User: My target is an acyl carrier protein from Bacteroidota. Where does my nanobody sit on it?

Target: MNEEKLIEIVIEILKNAKKQIPANISMNMDLRNDLGLDSFNLAEMTVRIEDITGIDVFEAGVISTLQDAINRLK

Starting nanobody: QVQLVESGGGSVQAGGSLRLSCAASGNTISSYAVGWFRQAPGKEREGVAALRPSDGRTYYADSVKGRFTVSLDNAKNTVYLQMNSLKPEDTALYYCAAMGAFLPSAALNPIFYDYWGQGTQVTVSA

Predicted complex (target, then binder):
């Protein structure tokens, strides 16, 4: 999984939740405060990432940004 | 929507005990997973303990295991944090928080918590 696919997953989650989608998503954006993901959105993101990679990005510790999530996938 | 109010903070000598309360209103607290978090000056907020009311499962940070206990009183719509054998490094502003969608790996991760109290100060003197 790369940055482009992770951003695509986040956009799909935001669309399905009928939430605002930032015009320029950057990897430094905070998952909750910048992207607006709530607990239900984050749980879906976790499941989608795990289905593709076999990795639960929250298992090893706290993450806050898209960059934190991608670092767990390398 | 749930509103959360913490109480029970204060000053205590090392080795002492305090019990924090997290009273909920606006919804039943047992509909959520509930976590306790703390933040010391200059540090990031960290998870301390969490409770999933549906099965009674509890989660604790390694730094507090054996010393802190989280519990639920459904009749009072309140979650408690019993803090024993307190150390100066436990000094912090303590928050309770509620998570609507429970994910076990996120039990102590503040980013998953949707609703937050205002916090109660705990100060432990050497």
């Amino acid at each position: 999984m790369n940055e482009e696919k992770l951003i695509e997953i986040v956009i799909e989650i935001l669309k399905n939740a009928k939430k605002q989608i930032p015009a320029n998503i950057s990897m430094n954006m905070d998952l909750r405060n910048d992207l607006g993901l709530d607990s239900f959105n984050l749980a879906e993101m976790t499941v989608r990432i795990e289905d593709i990679t076999g990795i639960d990005v929250f298992e090893a510790g706290v993450i806050s940004t898209l960059q934190d999530a991608i670092n767990r996938l390398k | 929507q749930v509103q959360l109010v913490e109480s029970g903070g204060g000053s205590v000598q090392a080795g002492g005990s305090l019990r924090l309360s997290c009273a909920a209103s606006g919804n039943t607290i047992s509909s959520y997973a509930v976590g306790w978090f703390r933040q010391a000056p200059g540090k990031e907020r960290e998870g301390v303990a969490a409770l999933r009311p549906s099965d009674g499962r509890t989660y604790y940070a390694d730094s507090v295991k054996g010393r802190f206990t989280v519990s639920l009183d459904n009749a009072k719509n309140t979650v408690y944090l019993q803090m024993n054998s307190l150390k100066p490094e436990d000094t912090a502003l303590y928050y309770c928080a509620a998570m609507g969608a429970f994910l076990p790996s996120a039990a102590l991760n503040p980013i998953f918590y949707d609703y937050w109290g205002q916090g109660t100060q705990v100060t432990v003197s050497a």

Advisor: The site spans a helix, from S39 to T46, and nearby loops that include R32 and the stretch from D56 to S64. All structures and outcomes here are computed, with binding judged from modelled interface quality and untested by experiment.

The nanobody binds through its CDR3 loop. Numbering is sequential along each chain, with no antibody scheme, so every residue from 99 upward is the binder's.

User: What does D114→Q do?

Advisor: Predicted binding is sharply reduced. D114 forms a salt bridge with target R32, rests against S39 and hydrogen-bonds to it, backbone included. With glutamine, the nanobody cannot be placed reliably, which suggests that a neutral amide cannot stand in for the charged carboxylate.

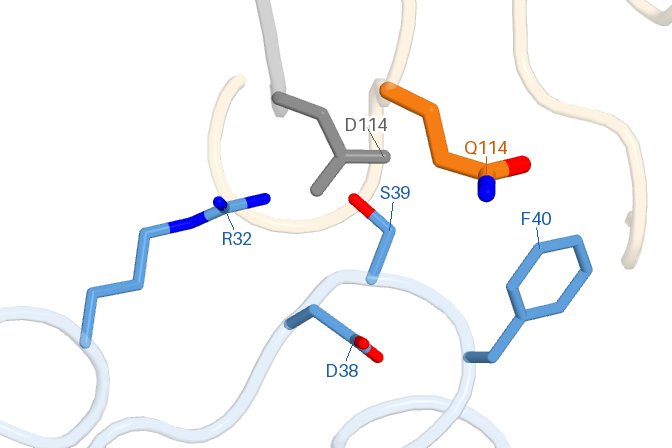
D114→Q near target R32, D38, S39 and F40, with the old side chain gray, the new one orange and target residues blue. In every panel, a dashed line is a polar contact in that particular model; a bond that most other predictions lack is treated as absent in the text.

User: What about N109→I?

Advisor: Predicted binding is essentially unchanged. The side chain trades contact with target V62 for F58, while binder S105 loses target E59 and binder I111 loses target S64. Gains and losses may cancel, and the starting sequence remains the working design.

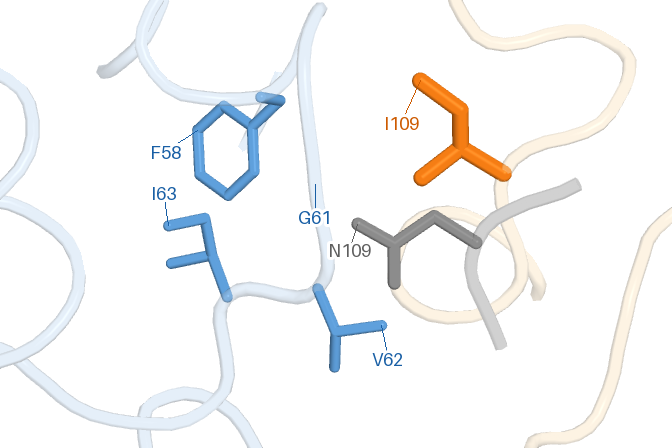
N109→I beside target F58, G61, V62 and I63.

User: And I111→T?

Advisor: The modelled interface improves greatly. Isoleucine lies against target L31, R32 and S64. Threonine keeps the backbone hydrogen bond to R32, touches F58 and adds a hydrogen bond to the backbone of I63. Binder N109 also gains contact with F58, and binder F112 with S39 and A43.

A smaller side chain whose hydroxyl can pair with the target's backbone probably lets the loop settle closer. This variant becomes the working design.

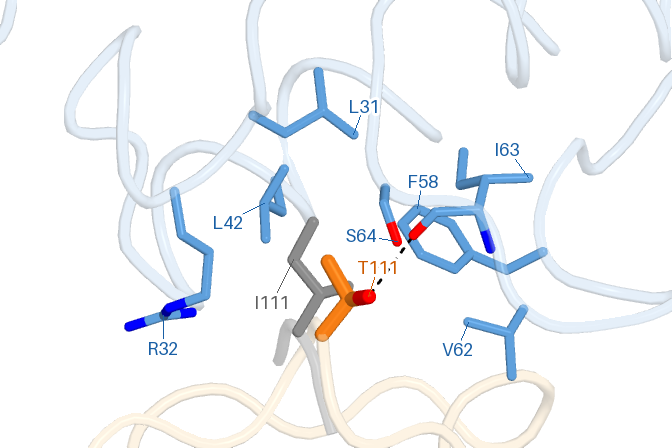
I111→T among target L31, R32, F58, I63 and S64.

User: How does A101→V fare?

Advisor: It is predicted to be strongly deleterious. Valine keeps alanine's contacts with target S39 and F40 and its backbone hydrogen bond to S39, but neighbouring G100 loses its own backbone bond to S39. The branched side chain may nudge the loop off the helix.

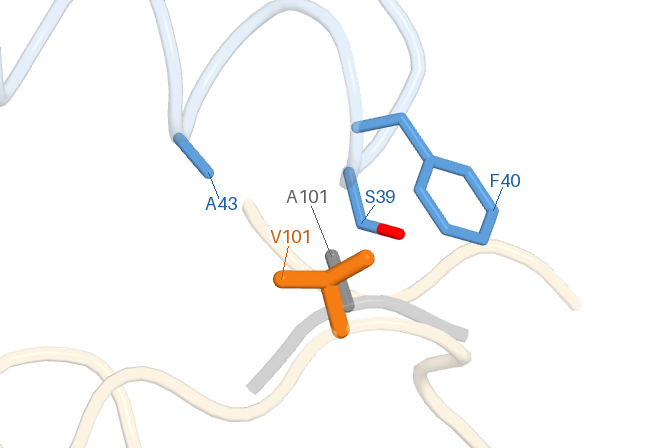
A101→V beside target S39, F40 and A43.

User: What happens with F112→D?

Advisor: The modelled interface deteriorates severely. The phenyl ring nestles among target S39, L42, A43 and F58, whereas the aspartate variant has no dependable binding position. Putting a charge in this largely hydrophobic patch is probably costly, as is losing the ring's bulk.

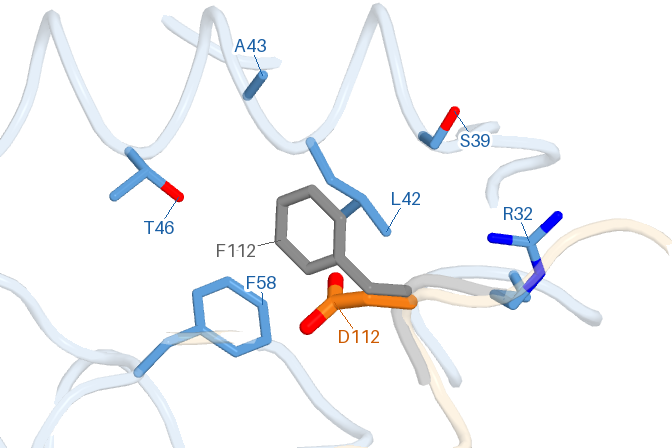
F112→D, laid onto the earlier design's pose, with target S39, L42, A43 and F58.

User: And F112→Y?

Advisor: Predicted binding is greatly reduced here too. Tyrosine adds only a hydroxyl, yet no convincing arrangement of the complex emerges. The patch may lack room or a partner for a polar group at the ring's tip.

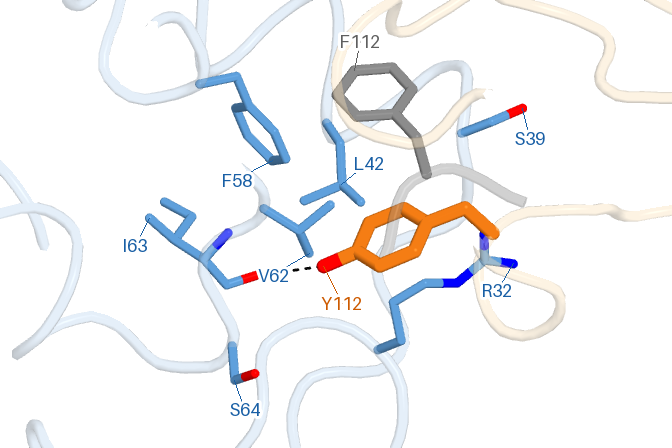
F112→Y with target R32, S39, L42, F58 and I63.

User: What does M99→T give?

Advisor: Predicted binding is improved. Methionine only grazes target S39, while threonine hydrogen-bonds to it, so a short hydroxyl side chain seems a better partner for this serine. The working design now carries I111→T + M99→T.

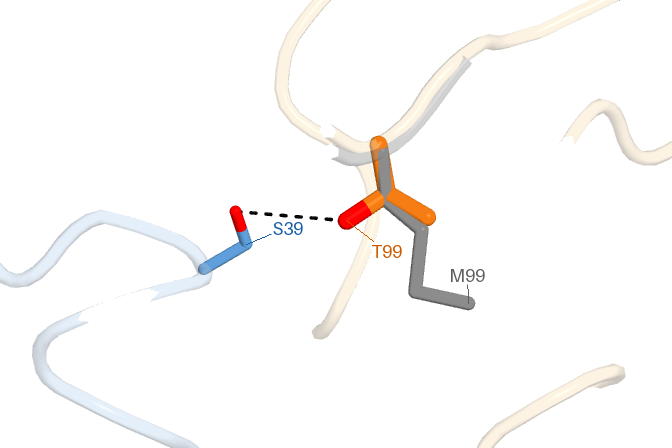
M99→T beside target S39.

User: What about A101→G?

Advisor: This replacement is predicted to be deleterious. The backbone hydrogen bond to target S39 survives, but the packing against S39 and F40 disappears with alanine's methyl group. Glycine may also loosen the loop.

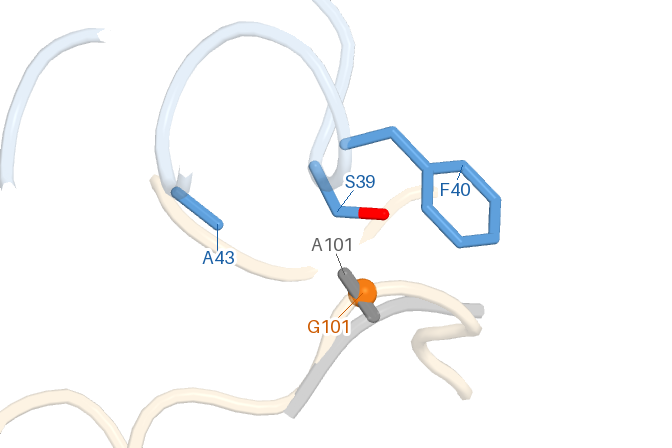
A101→G near target S39, F40 and A43.

User: How does F112→M compare?

Advisor: It is predicted to be about neutral. Methionine, flexible and nonpolar, reaches the same target residues as the ring: S39, L42, A43 and F58. Binder L103 gains contact with A43, while N109 loses a hydrogen bond to the backbone of target G61. Hydrophobic filling appears to matter more than aromaticity, but the working design keeps F112.

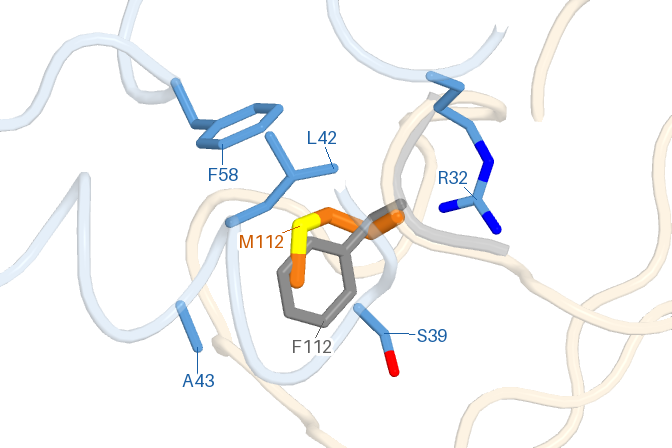
F112→M among target S39, L42, A43 and F58.

User: And G100→V?

Advisor: The modelled interface deteriorates. Glycine lightly brushes target S39 and F40, valine brushes only S39, and N109 loses its bond to the backbone of target G61. With so little direct contact, the cost may lie in loop shape, since glycine permits backbone angles that valine resists.

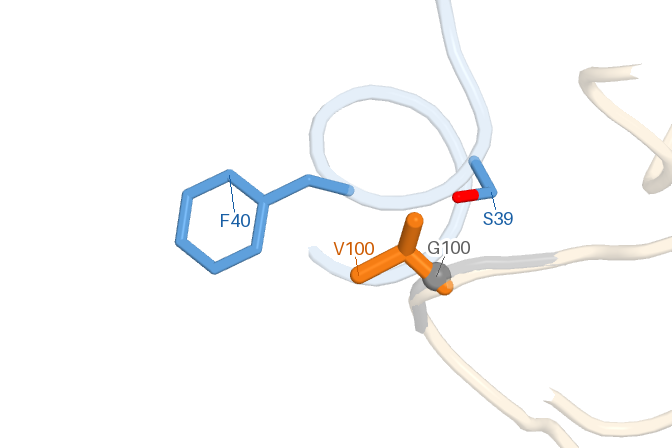
G100→V beside target S39 and F40.

User: What does F112→Y do now that T99 is present?

Advisor: Predicted binding is again sharply reduced. This time tyrosine sits against target S39, L42 and A43, but it lacks phenylalanine's contact with F58, and N109 loses its bond to target G61. That fits a hydroxyl displacing the ring from part of the patch.

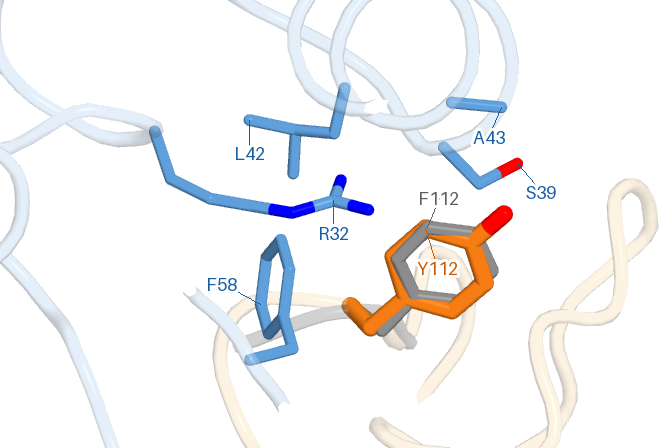
F112→Y with target R32, S39, L42, A43 and F58.

User: What about N109→Q?

Advisor: Predicted binding is about the same. Both amides touch target F58 and V62 and hydrogen-bond to the backbone of G61, and the longer glutamine also bonds to the backbones of F58 and I63. Those extra bonds may only repay the cost of ordering a longer side chain and shedding its water. N109 stays.

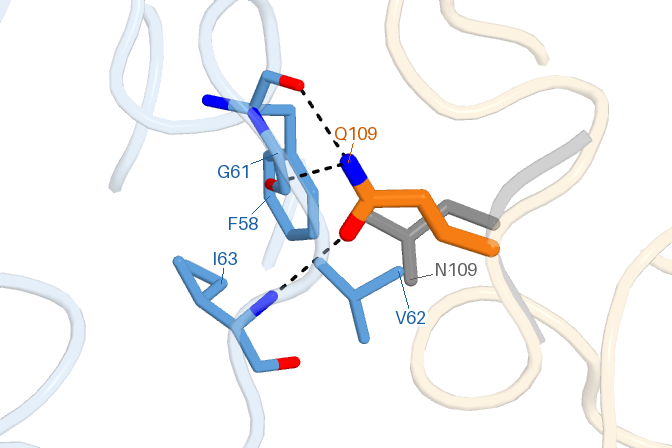
N109→Q beside target F58, G61, V62 and I63.

User: How does Y113→R turn out?

Advisor: It is predicted to be highly deleterious. Either side chain makes only marginal contact with target R32, so the contacts do not explain the result. Repulsion between the arginines, or lost support for CDR3, is possible.

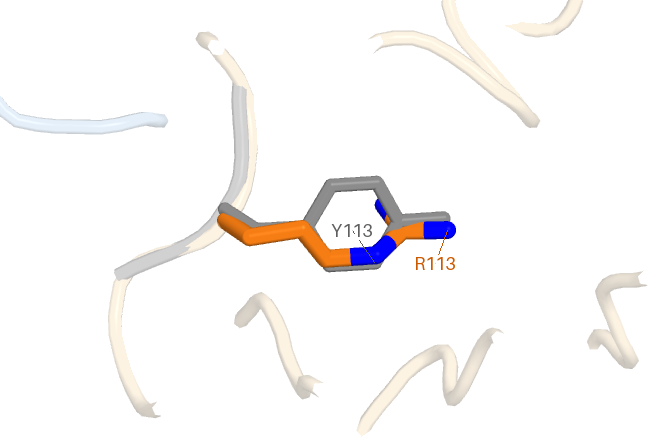
Y113→R, with no target residue close enough to be drawn.

User: And N109→F?

Advisor: The modelled interface deteriorates badly. Asparagine fits against target F58 and V62 while bonding to the G61 backbone, but the phenylalanine variant finds no reliable placement. Because isoleucine is tolerated in the starting design, the ring's bulk is a likelier cause than lost polarity alone.

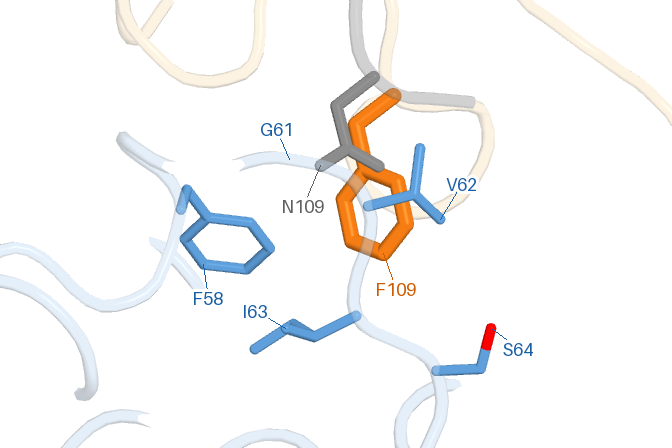
N109→F near target F58, G61, V62, I63 and S64.

User: What about N109→Y?

Advisor: Predicted binding is greatly reduced, and the docking is again uncertain. Although tyrosine can form hydrogen bonds, its rigid ring is probably too large to lie along the target loop as asparagine does.

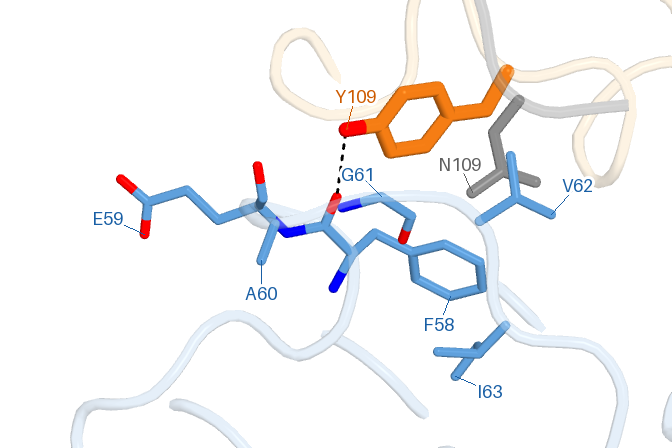
N109→Y along the target loop from F58 to I63.

User: What does A101→I do?

Advisor: It is predicted to be severely deleterious. Isoleucine still touches target F40 but loses both the packing and the backbone hydrogen bond with S39. As with valine, extra bulk seems to hold the binder's backbone away from the helix.

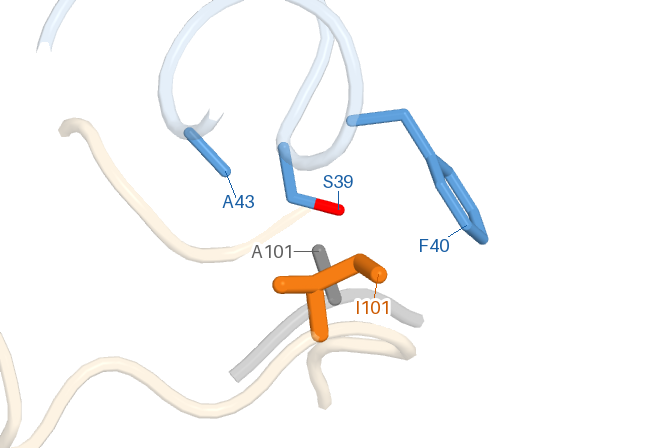
A101→I beside target S39, F40 and A43.

User: And T99→S?

Advisor: The modelled interface improves. Both residues hydrogen-bond to target S39, so that contact alone does not account for the gain. Dropping the methyl group may let the hydroxyl fit more comfortably. S99 joins T111 in the working design.

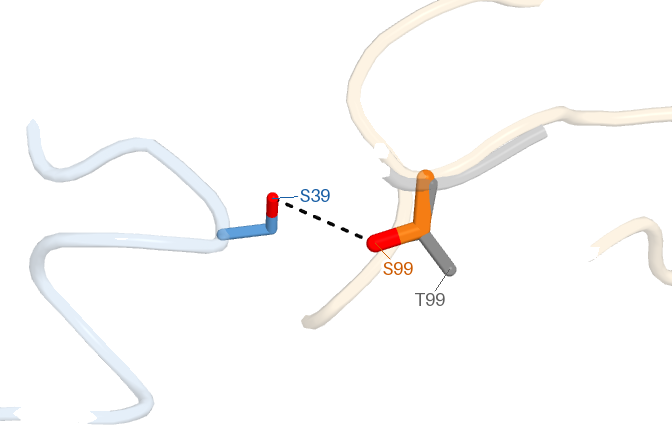
T99→S beside target S39.

User: How does A101→G fare alongside S99?

Advisor: Predicted binding is reduced, as before. Glycine retains the backbone bond to target S39 but gives up the packing with S39 and F40, and binder F112 also loses contact with target F58. Alanine's methyl group appears useful in both settings.

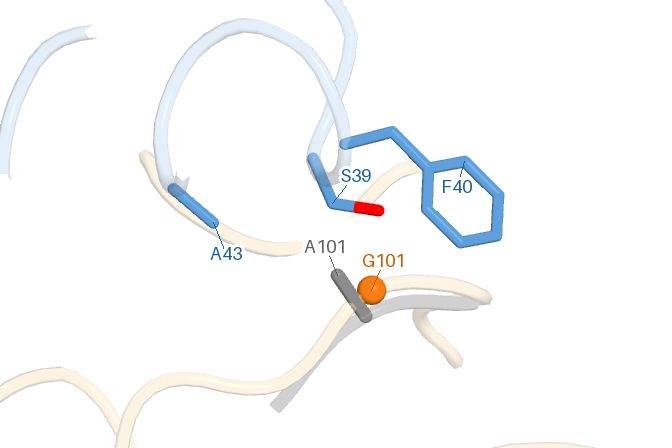
A101→G with target S39, F40 and A43.

User: What happens with D114→L?

Advisor: The modelled interface deteriorates drastically, leaving no trustworthy pose. Leucine is branched like aspartate, but its side chain can supply neither the salt bridge to target R32 nor hydrogen bonds to S39. Together with the glutamine variant, this points to a need for the carboxylate.

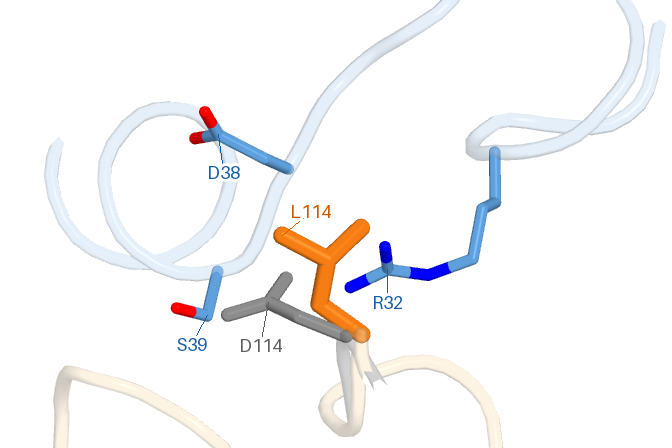
D114→L, laid onto the earlier design's pose, with target R32, D38 and S39.

User: Which design is best overall?

Advisor: It is the one carrying M99→S + I111→T relative to the start. Its predicted binding is greatly improved, and its interface is modelled with confidence.

Final nanobody: QVQLVESGGGSVQAGGSLRLSCAASGNTISSYAVGWFRQAPGKEREGVAALRPSDGRTYYADSVKGRFTVSLDNAKNTVYLQMNSLKPEDTALYYCAASGAFLPSAALNPTFYDYWGQGTQVTVSA

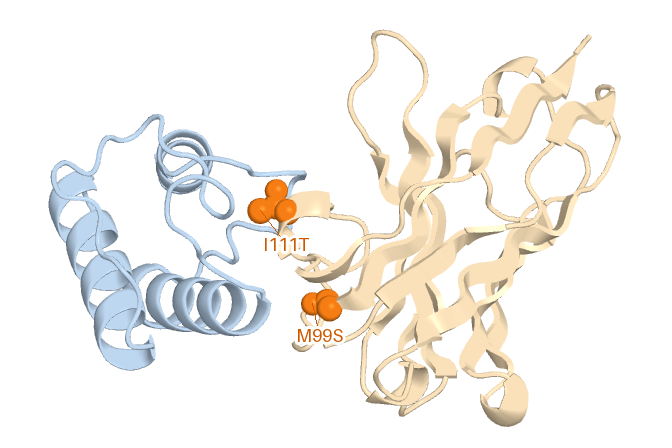
The whole final complex, with the target pale blue, the binder pale orange and side chains that differ from the start as orange spheres.

User: So what does this target want from a binder?

Advisor: The predictions favor a CDR3 that surrounds target S39 with polar partners and fills the hydrophobic patch beside it. That means aspartate at 114 to link target R32 and S39, a small hydroxyl side chain at 99, preferably serine, and threonine at 111 to reach the backbone of target I63. Position 112 suits phenylalanine or methionine against target L42, A43 and F58, and 101 suits alanine against target S39 and F40.

Position 109 accepts asparagine or glutamine, and isoleucine in the starting design. Binder L103 rests on target T46 and F58, and S105 hydrogen-bonds to target D56, though no variant probes either position.

The predictions disfavor losing the charge at 114, aspartate or tyrosine at 112, aromatic rings at 109, and either glycine or branched side chains at 101. They also favor keeping G100 and Y113 over valine and arginine, a reminder that residues with little direct contact can still matter.